Pairing a two-helix minibinder with a greasy, charged groove on a DUF86 domain protein

The target in this talk was a DUF86 domain-containing protein, and the chemical problem was its mixed surface. The chosen site is mostly helical. Leucines, alanines and aromatic rings invite greasy packing, but acids and bases sit among them, so a binder must bury oily side chains without stranding a charge. The binder was a 65-residue chain, mainly two helices joined by a loop. Every structure and every verdict on binding here was computed by a prediction model; nothing was measured.

Target sequence: MSLNPDLIRARCAEIDLSLSRLEEIGRLSRETFLADRDTLDVACYRLLIAIEAALALCFHVSAKRLHQAPEEYAGCFSALEHAGLIPSDLSGRLQQMARFRNLLVHVYWTIDYGRVYDVLTTRLGDLRAFRAAMAGLIE

Starting binder, the first current lead: MSLDELKFLYRLFLKLAGFYDRQFREVVESGDDDIEARFFRRRYRKAYRRAMRIAAEIRRAIRAQ

Backbone model:
């Protein structure tokens, strides 16, 4: 079986849920965002899950369509780009976001919440574009 | 690192482990390729192990009080 539409729809729904919450948070001023610990915690969690859901989508398509199992997240987006499934500019931005995810996970004692705010106010469109491209594969 | 920060990170990595476990279960239930299942199982184990290391740090911090 090539692609699993039910898995793709589920991952897209997870992205949509997290993006909706992150967009609400992004309407806060930078000052308000940085002043509320609960908001910081929710933003970190929802951003992490949105990126992880995009990576789960990426890995599913890589495994089923391309017969590849990239060991690193950045390699997954690159594999889709080289197969012509996403544009190179989107692939590059998603690879940058995967590297930012690594900072959140591995260097958590030094989280720069200003950078988290910058990502959630300027980069969510890349996740939305990726979600749309993956949904297009089963339409 | 403060006790509150440790507790936040513990919850974060437990939630991440739960996400990977759900991905694993959904792939297994689809009855398909086990490459994805192995990938998510590996990520589950890493996230869970990290949560358990943080739990140990929390226990040490409480005992030192």
């Amino acid at each position: 079986m090539s692609l699993n539409p039910d898995l793709i729809r589920a991952r897209c729904a997870e992205i949509d849920l997290s993006l909706s919450r992150l967009e609400e948070i992004g309407r806060l001023s930078r000052e308000t965002f940085l002043a509320d610990r609960d908001t910081l915690d929710v933003a970190c969690y929802r951003l992490l899950i949105a990126i992880e859901a995009a990576l789960a989508l990426c890995f599913h398509v890589s495994a089923k369509r391309l017969h590849q199992a990239p060991e690193e997240y950045a390699g997954c987006f690159s594999a889709l780009e080289h197969a012509g499934l996403i544009p190179s500019d989107l692939s590059g931005r998603l690879q940058q976001m995967a590297r930012f995810r690594n900072l959140l996970v591995h260097v958590y004692w030094t989280i720069d919440y200003g950078r988290v705010y910058d990502v959630l106010t300027t980069r969510l469109g890349d996740l939305r574009a990726f979600r749309a491209a993956m949904a297009g594969l089963i339409e | 690192m403060s006790l509150d920060e440790l507790k936040f990170l513990y919850r974060l990595f437990l939630k991440l482990a739960g996400f990977y476990d759900r991905q694993f279960r959904e792939v297994v239930e689809s009855g398909d390729d086990d490459i994805e299942a192995r990938f998510f199982r590996r990520r589950y184990r890493k996230a869970y192990r990290r949560a358990m290391r943080i739990a140990a740090e929390i226990r040490r911090a409480i005992r030192a009080q």

The first mutant was Phe8Asn/Tyr20Asp, both on helix 1, and it was predicted to diminish binding severely. Tyr20 had hydrogen-bonded to the target's Glu52, Tyr73 and Arg101. Asp20 lost all three and sat near Glu52, where two acids probably repel. Asn8 still touched the target's Asp41, now with a hydrogen bond. The start remained the current lead.

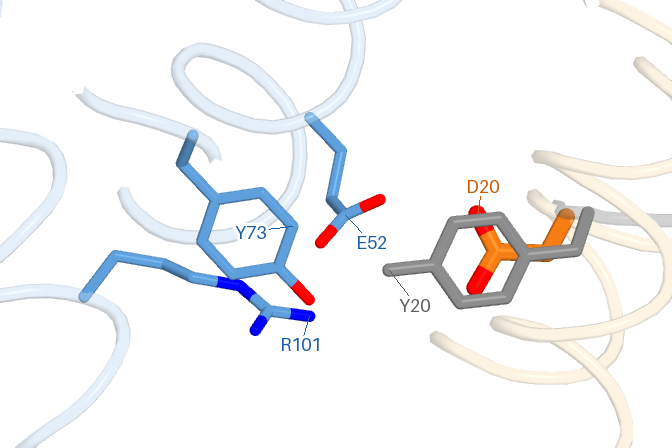
Tyr20Asp, with the old side chain gray, the new one orange, and the target's Glu52, Tyr73 and Arg101 blue. In every panel, a dashed line is a polar contact in that particular model; the text goes by what most predictions agree on, which may be fewer bonds.

Next came Arg22His/Phe39Tyr, one edit on each helix. This mutant was a poorer predicted binder, and it was set aside. Arg22 had formed a salt bridge with the target's Glu14, while His22 found no lasting partner. Tyr39 kept the packing on Phe59 but lost Tyr73. The missing charge pair may have contributed, though the two edits cannot be separated.

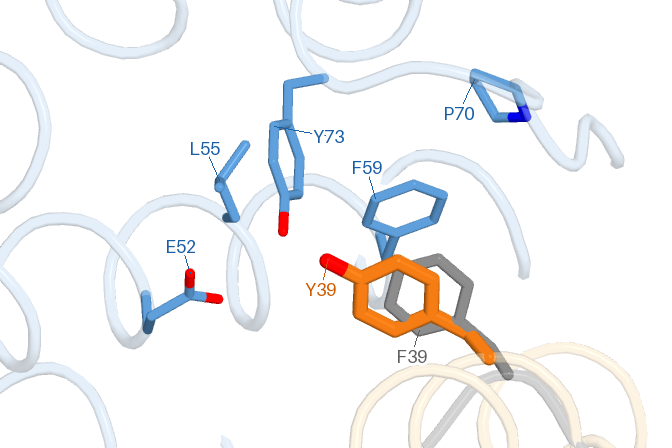
Phe39Tyr beside the target's Phe59 and Tyr73.

Leu9Glu/Glu36Phe swapped grease for acid on helix 1 and acid for grease on helix 2. It was predicted to destabilize the complex badly, so the lead stood. Leu9 had packed on the target's Tyr108, and Glu36 had hydrogen-bonded to His60. The model placed neither new side chain reliably, so the contacts cannot explain the loss. A charge replacing grease at position 9 is one plausible cause.

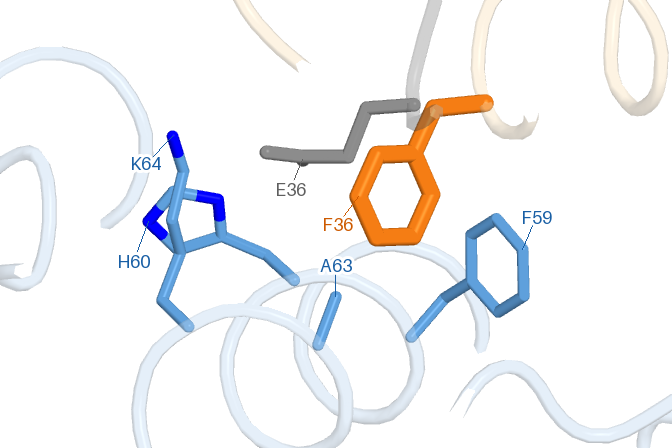
Glu36Phe near the target's Phe59, His60, Ala63 and Lys64.

With Leu12Tyr/Ile35Trp, two larger aromatic residues went in, one per helix. The mutant was expected to reduce affinity and was not kept. Yet Tyr12 held Leu12's packing on Tyr45 and Leu48 of the target, added Cys44, and hydrogen-bonded to the backbone of Leu104. Trp35 packed on Phe59, Ala63 and Ala69, where Ile35 had made only slight contact. Elsewhere, Tyr20 lost its bond to Tyr73. Contacts gained at the edited positions do not account for the poorer result.

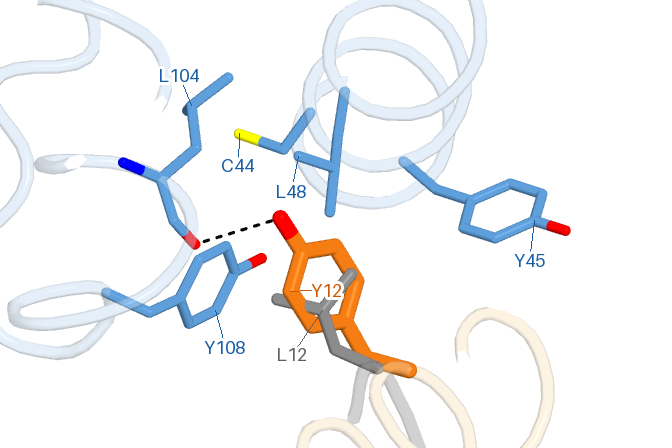
Leu12Tyr among the target's Cys44, Tyr45, Leu48 and Leu104.

Lys15Ala/Phe19Trp, both on helix 1, left predicted binding about level, and the current lead was retained. Ala15 still touched the target's Tyr45. Trp19 kept Phe19's packing on Ile49, Glu52 and Ala53 and added Glu14, including a hydrogen bond. Tyr20's bond to Tyr73 disappeared, so gains and losses may have cancelled.

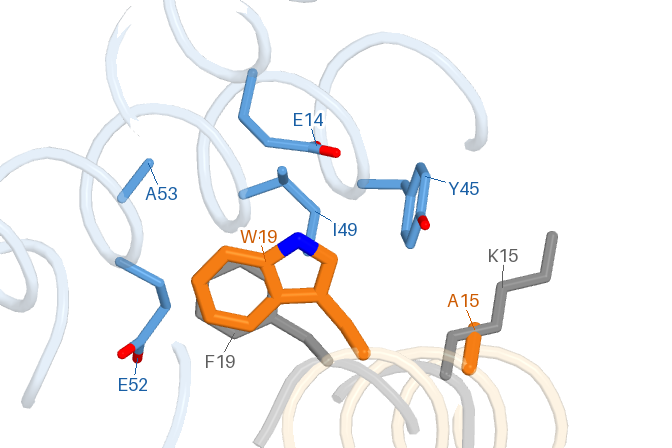
Phe19Trp and Lys15Ala near the target's Glu14, Tyr45, Ile49, Glu52 and Ala53.

Phe19Asn tested that helix 1 position alone. It was a poorer predicted binder, and the lead did not change. Asn19 kept only a faint touch on the target's Ile49, losing the packing on Glu52 and Ala53. A small polar side chain probably cannot replace the greasy bulk of a ring here.

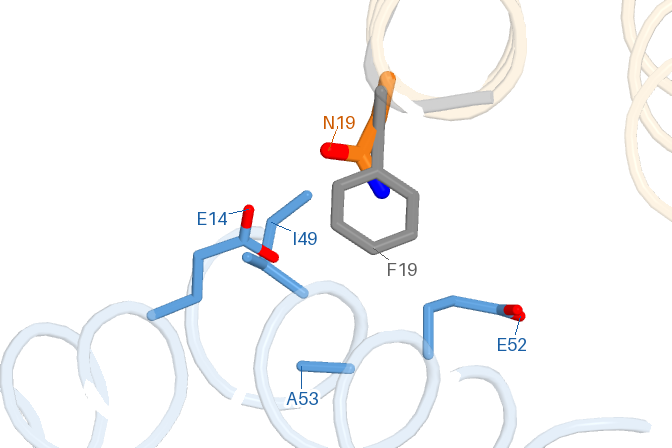
Phe19Asn facing the target's Ile49, Glu52 and Ala53.

Arg43Lys/Ile54Gln, both on helix 2, was predicted to boost binding and became the current lead. Arg43 had bonded to the target's Tyr73 while sitting near Arg101, a like charge. Lys43 instead made a salt bridge with Glu72. Ile54 had no steady contact, whereas Gln54 packed on Val107 and its side chain bonded to the backbone of Tyr108. The whole pose also shifted, bringing Phe8 against Arg37, Leu40 and Tyr113. Better charge pairing may have helped, but neither edit can claim the credit.

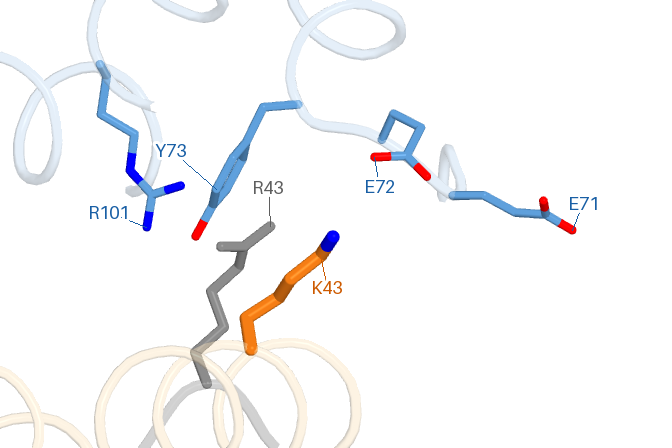
Arg43Lys near the target's Glu72, Tyr73 and Arg101.

On that lead, Leu12Asn/Leu16Arg made two greasy helix 1 positions polar. The mutant was predicted to destabilize the complex and was dropped. Leu12 had packed on the target's Cys44; Asn12 hydrogen-bonded to Asp41 instead. Leu16 had packed on Tyr45 and Leu48, and Arg16 kept only Leu48. Putting a charge against this oily patch was probably costly.

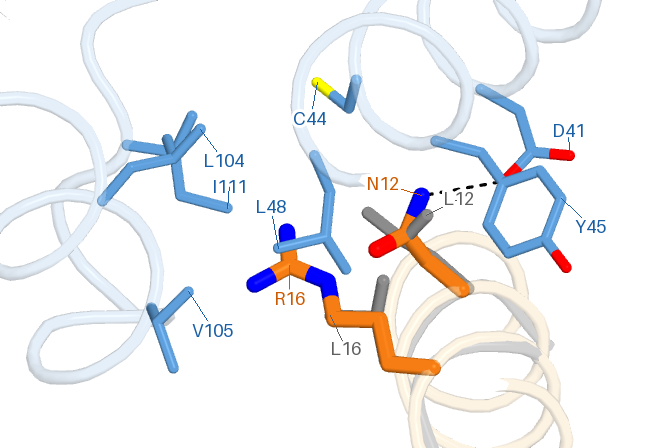
Leu16Arg and Leu12Asn near the target's Asp41, Cys44, Tyr45 and Leu48.

Gln23Arg/Lys43Tyr changed one residue on each helix. It was expected to enhance affinity, and both edits were carried forward in a new current lead. Gln23 had only grazed the target's Arg11; Arg23 packed on it despite the like charge and formed a salt bridge with Glu14. Lys43 gave up its bridge to Glu72, but Tyr43 packed on Glu52 and Tyr73 and hydrogen-bonded to Glu52 and Arg101. A ring that can also hydrogen-bond seems well matched to this mixed spot, although the pair was tested together.

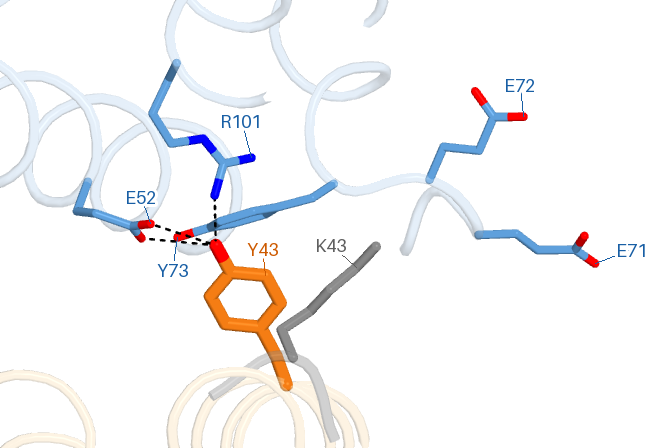
Lys43Tyr near the target's Glu52, Glu72, Tyr73 and Arg101.

Phe19Ile/Phe39Met replaced a ring on each helix with a greasy chain. It was predicted to diminish binding by a wide margin, and the lead stayed put. Ile19 kept the target's Ile49 and gained Tyr45 but lost Glu52. Met39 kept Phe59 and gained Ala69 but lost Tyr73. The salt bridge from Glu26 to the target's Arg11 also vanished. Losing two aromatic faces is a likely part of the cost.

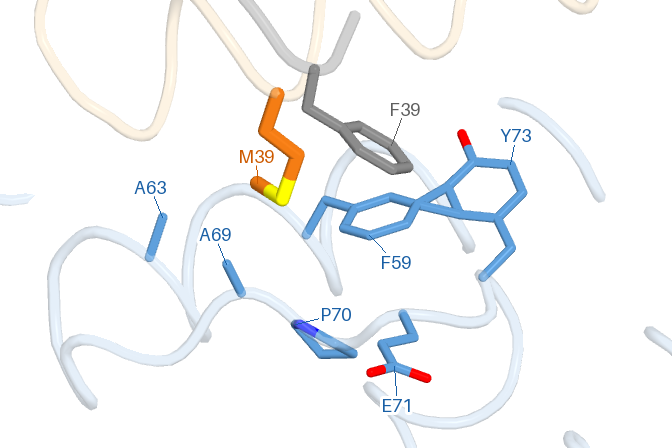
Phe39Met near the target's Phe59, Ala69 and Tyr73.

Arg23Gln/Phe39Ile came next, again one edit per helix. This was a poorer predicted binder, so the lead held. Gln23 lost the salt bridge to the target's Glu14 and just brushed Arg11. Ile39 packed on Ala69 but no longer on Phe59 or Tyr73. Lost charge pairing and a lost ring could each have contributed.

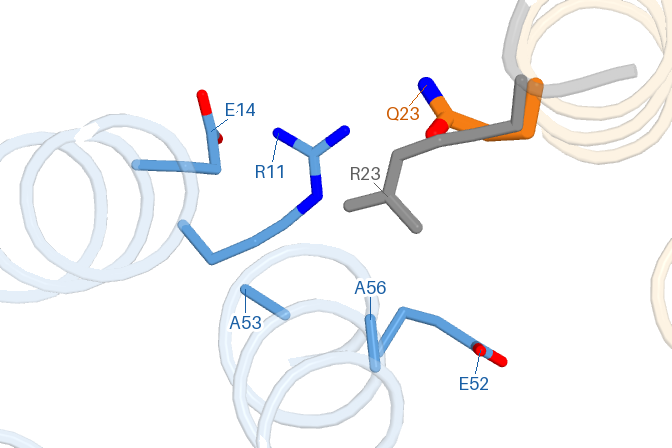
Arg23Gln near the target's Arg11 and Glu14.

Arg23Met/Tyr43Leu put greasy chains at both recently changed positions. It was expected to reduce affinity, and the lead was unchanged. Met23 had no charge to offer the target's Glu14. Leu43 still packed on Tyr73 but lost its contacts with Glu52 and Arg101. Both edits removed polar partners, which probably mattered at a site this rich in charge.

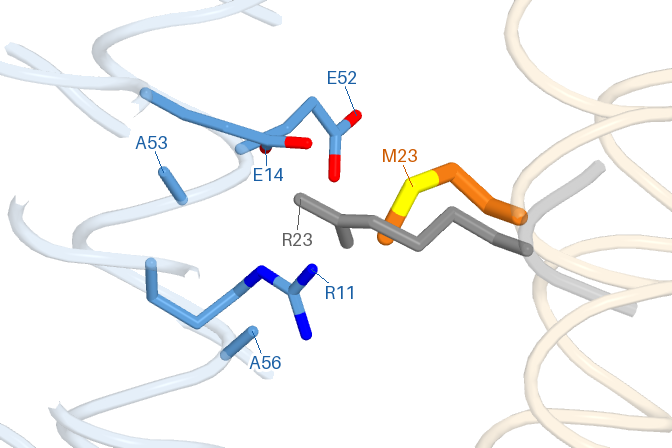
Arg23Met near the target's Arg11 and Glu14.

Ala61Arg, alone near the end of helix 2, made essentially no difference to predicted binding and was not adopted. Ala61 had no steady contact. Arg61 hydrogen-bonded to the target's Tyr108, and Met1 also came to pack there. Why these additions brought no benefit is not clear from the contacts.

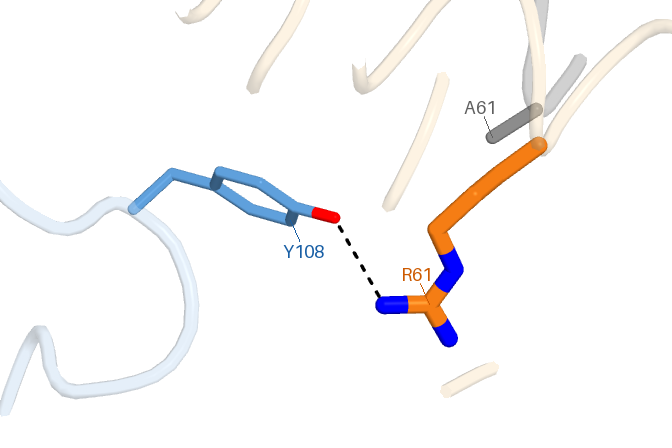
Ala61Arg reaching the target's Tyr108.

Glu26Gln, a single edit on helix 1, was predicted to bind about as well as the current lead, which was kept. Glu26 had made a salt bridge with the target's Arg11; the neutral Gln26 hardly met it. That charge pair apparently adds little in the model.

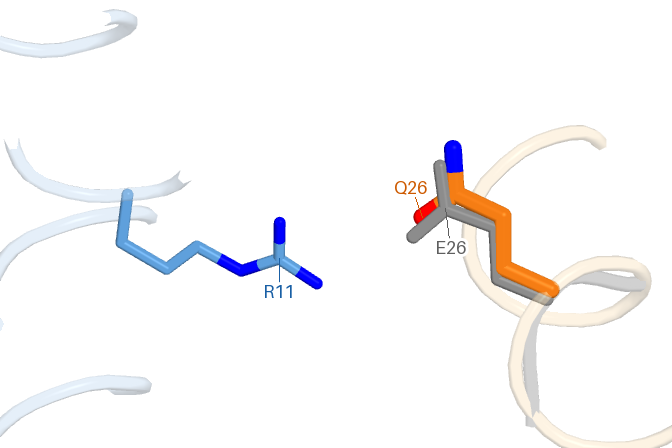
Glu26Gln near the target's Arg11.

Phe8Asp/Leu12Val, both on helix 1, was predicted to destabilize the complex, and the lead survived. Phe8 had packed on the target's Leu40, Asp41 and Tyr113. Asp8 gained a salt bridge with Arg37 but lay close to Asp41, another acid. Val12 touched Asp41 and lost Cys44 and Tyr45. Less greasy burial, from either edit, is a reasonable explanation.

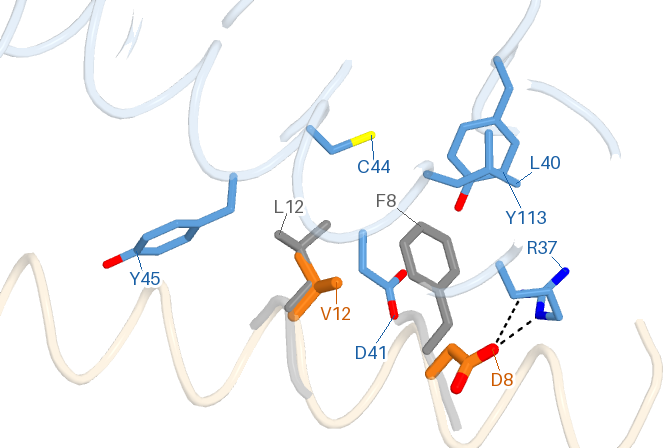
Phe8Asp and Leu12Val near the target's Arg37, Leu40, Asp41, Cys44, Tyr45 and Tyr113.

Arg11Trp/Glu36Leu placed a ring on helix 1 and a greasy chain on helix 2. The mutant was a far poorer predicted binder and was discarded. The binder's Arg11 had scarcely met the target, and Trp11 found no steady contact. Leu36 packed on Phe59, Ala63 and Lys64 of the target but lost Glu36's hydrogen bond to His60 and salt bridge to Lys64. Losing an acid beside a base probably hurt.

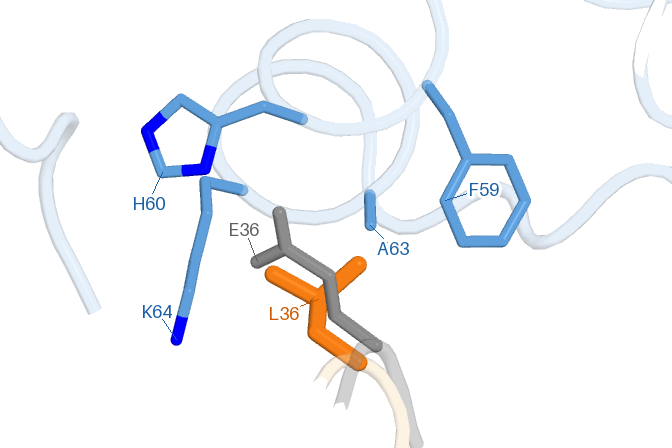
Glu36Leu near the target's Phe59, His60, Ala63 and Lys64.

Asp34Tyr/Phe40Met, in the loop and on helix 2, left predicted affinity nearly unchanged, and the lead remained. Tyr34 traded a salt bridge with the target's Lys64 for packing on Met1. Met40 kept Phe59 but lost Ala56 and Tyr73. Phe39 meanwhile gained Pro70 and Glu72, which may have offset some of this.

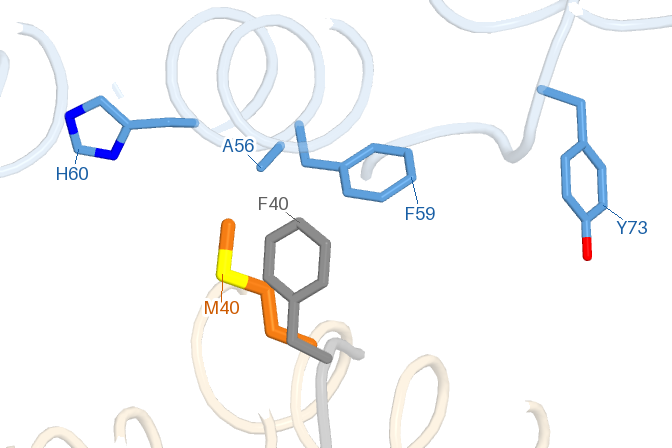
Phe40Met near the target's Ala56, Phe59 and Tyr73.

Leu16Phe, a single edit on helix 1, was predicted to stabilize the complex and became the current lead. Leu16 had packed on the target's Tyr45 and Leu48; Phe16 held both and added Cys44 and Val105. The larger, greasy ring probably fills this patch better. Because nothing else was edited, the gain belongs to this change.

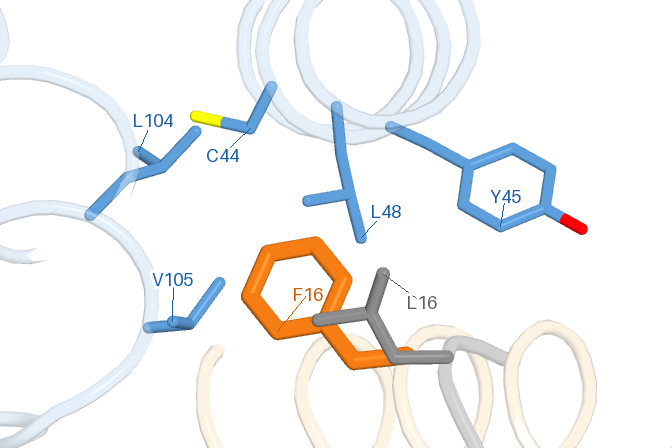
Leu16Phe among the target's Cys44, Tyr45, Leu48 and Val105.

Tyr43Phe/Ile58Phe, both on helix 2, was about equal to the current lead in predicted binding and did not replace it. Phe43 kept its packing on the target's Tyr73 but lost the hydrogen bonds to Glu52 and Arg101. Phe58 only skimmed Trp109, where Ile58 had packed on Tyr108. The hydroxyl at position 43 may therefore matter less than the ring, unless the other edit masked its loss.

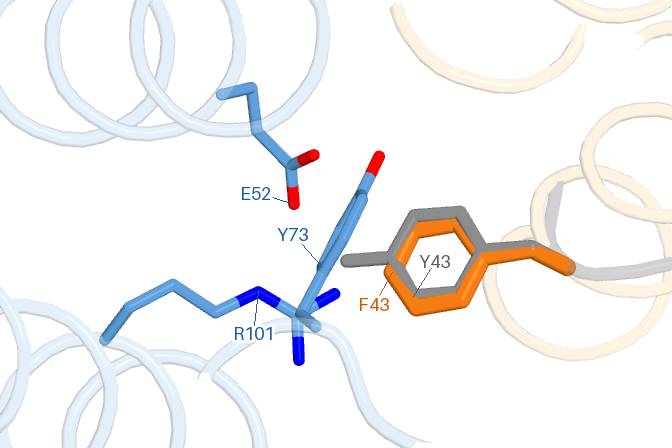
Tyr43Phe near the target's Glu52, Tyr73 and Arg101.

The best design overall was thus the lead carrying Leu16Phe, Gln23Arg, Arg43Tyr and Ile54Gln, a far better predicted binder than the start.

Final design: MSLDELKFLYRLFLKFAGFYDRRFREVVESGDDDIEARFFRRYYRKAYRRAMRQAAEIRRAIRAQ

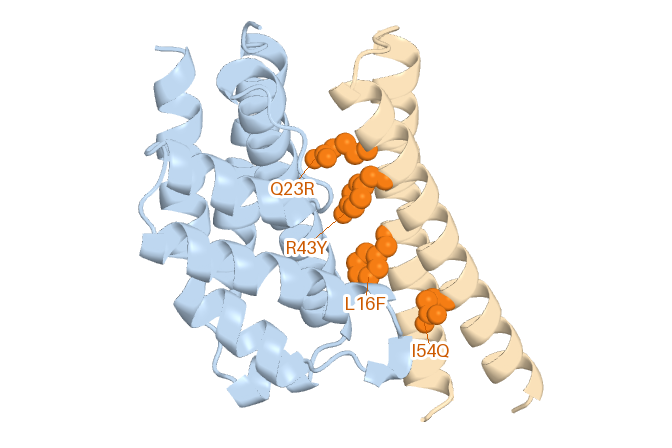
The whole final complex, target pale blue and binder pale orange, with the side chains that differ from the start as orange spheres.

So what does this target want? The predictions favor a greasy stripe along helix 1. Position 16 has the clearest lesson: a large ring facing Cys44, Tyr45, Leu48 and Val105 of the target. Position 19 wants greasy bulk, preferably aromatic; asparagine alone was worse, while tryptophan, tested with another edit, was tolerated. Phe8 and Leu12 are best left greasy, though every replacement there came as part of a pair.

On helix 2, the predictions favor phenylalanine at 39 and an aromatic residue at 43, facing Tyr73. Glu36 suits His60 and Lys64, and both greasy replacements came in mutants that fared much worse. Arg23 appears useful opposite Glu14, and Gln54 near Val107 and Tyr108, but neither was isolated.

What to avoid is an acid near Glu52 or Asp41, or a charge pressed into the greasy stripe. Nor should contacts simply be counted: Ala61Arg gained a hydrogen bond without predicted benefit, and Glu26Gln lost a salt bridge without clear predicted cost.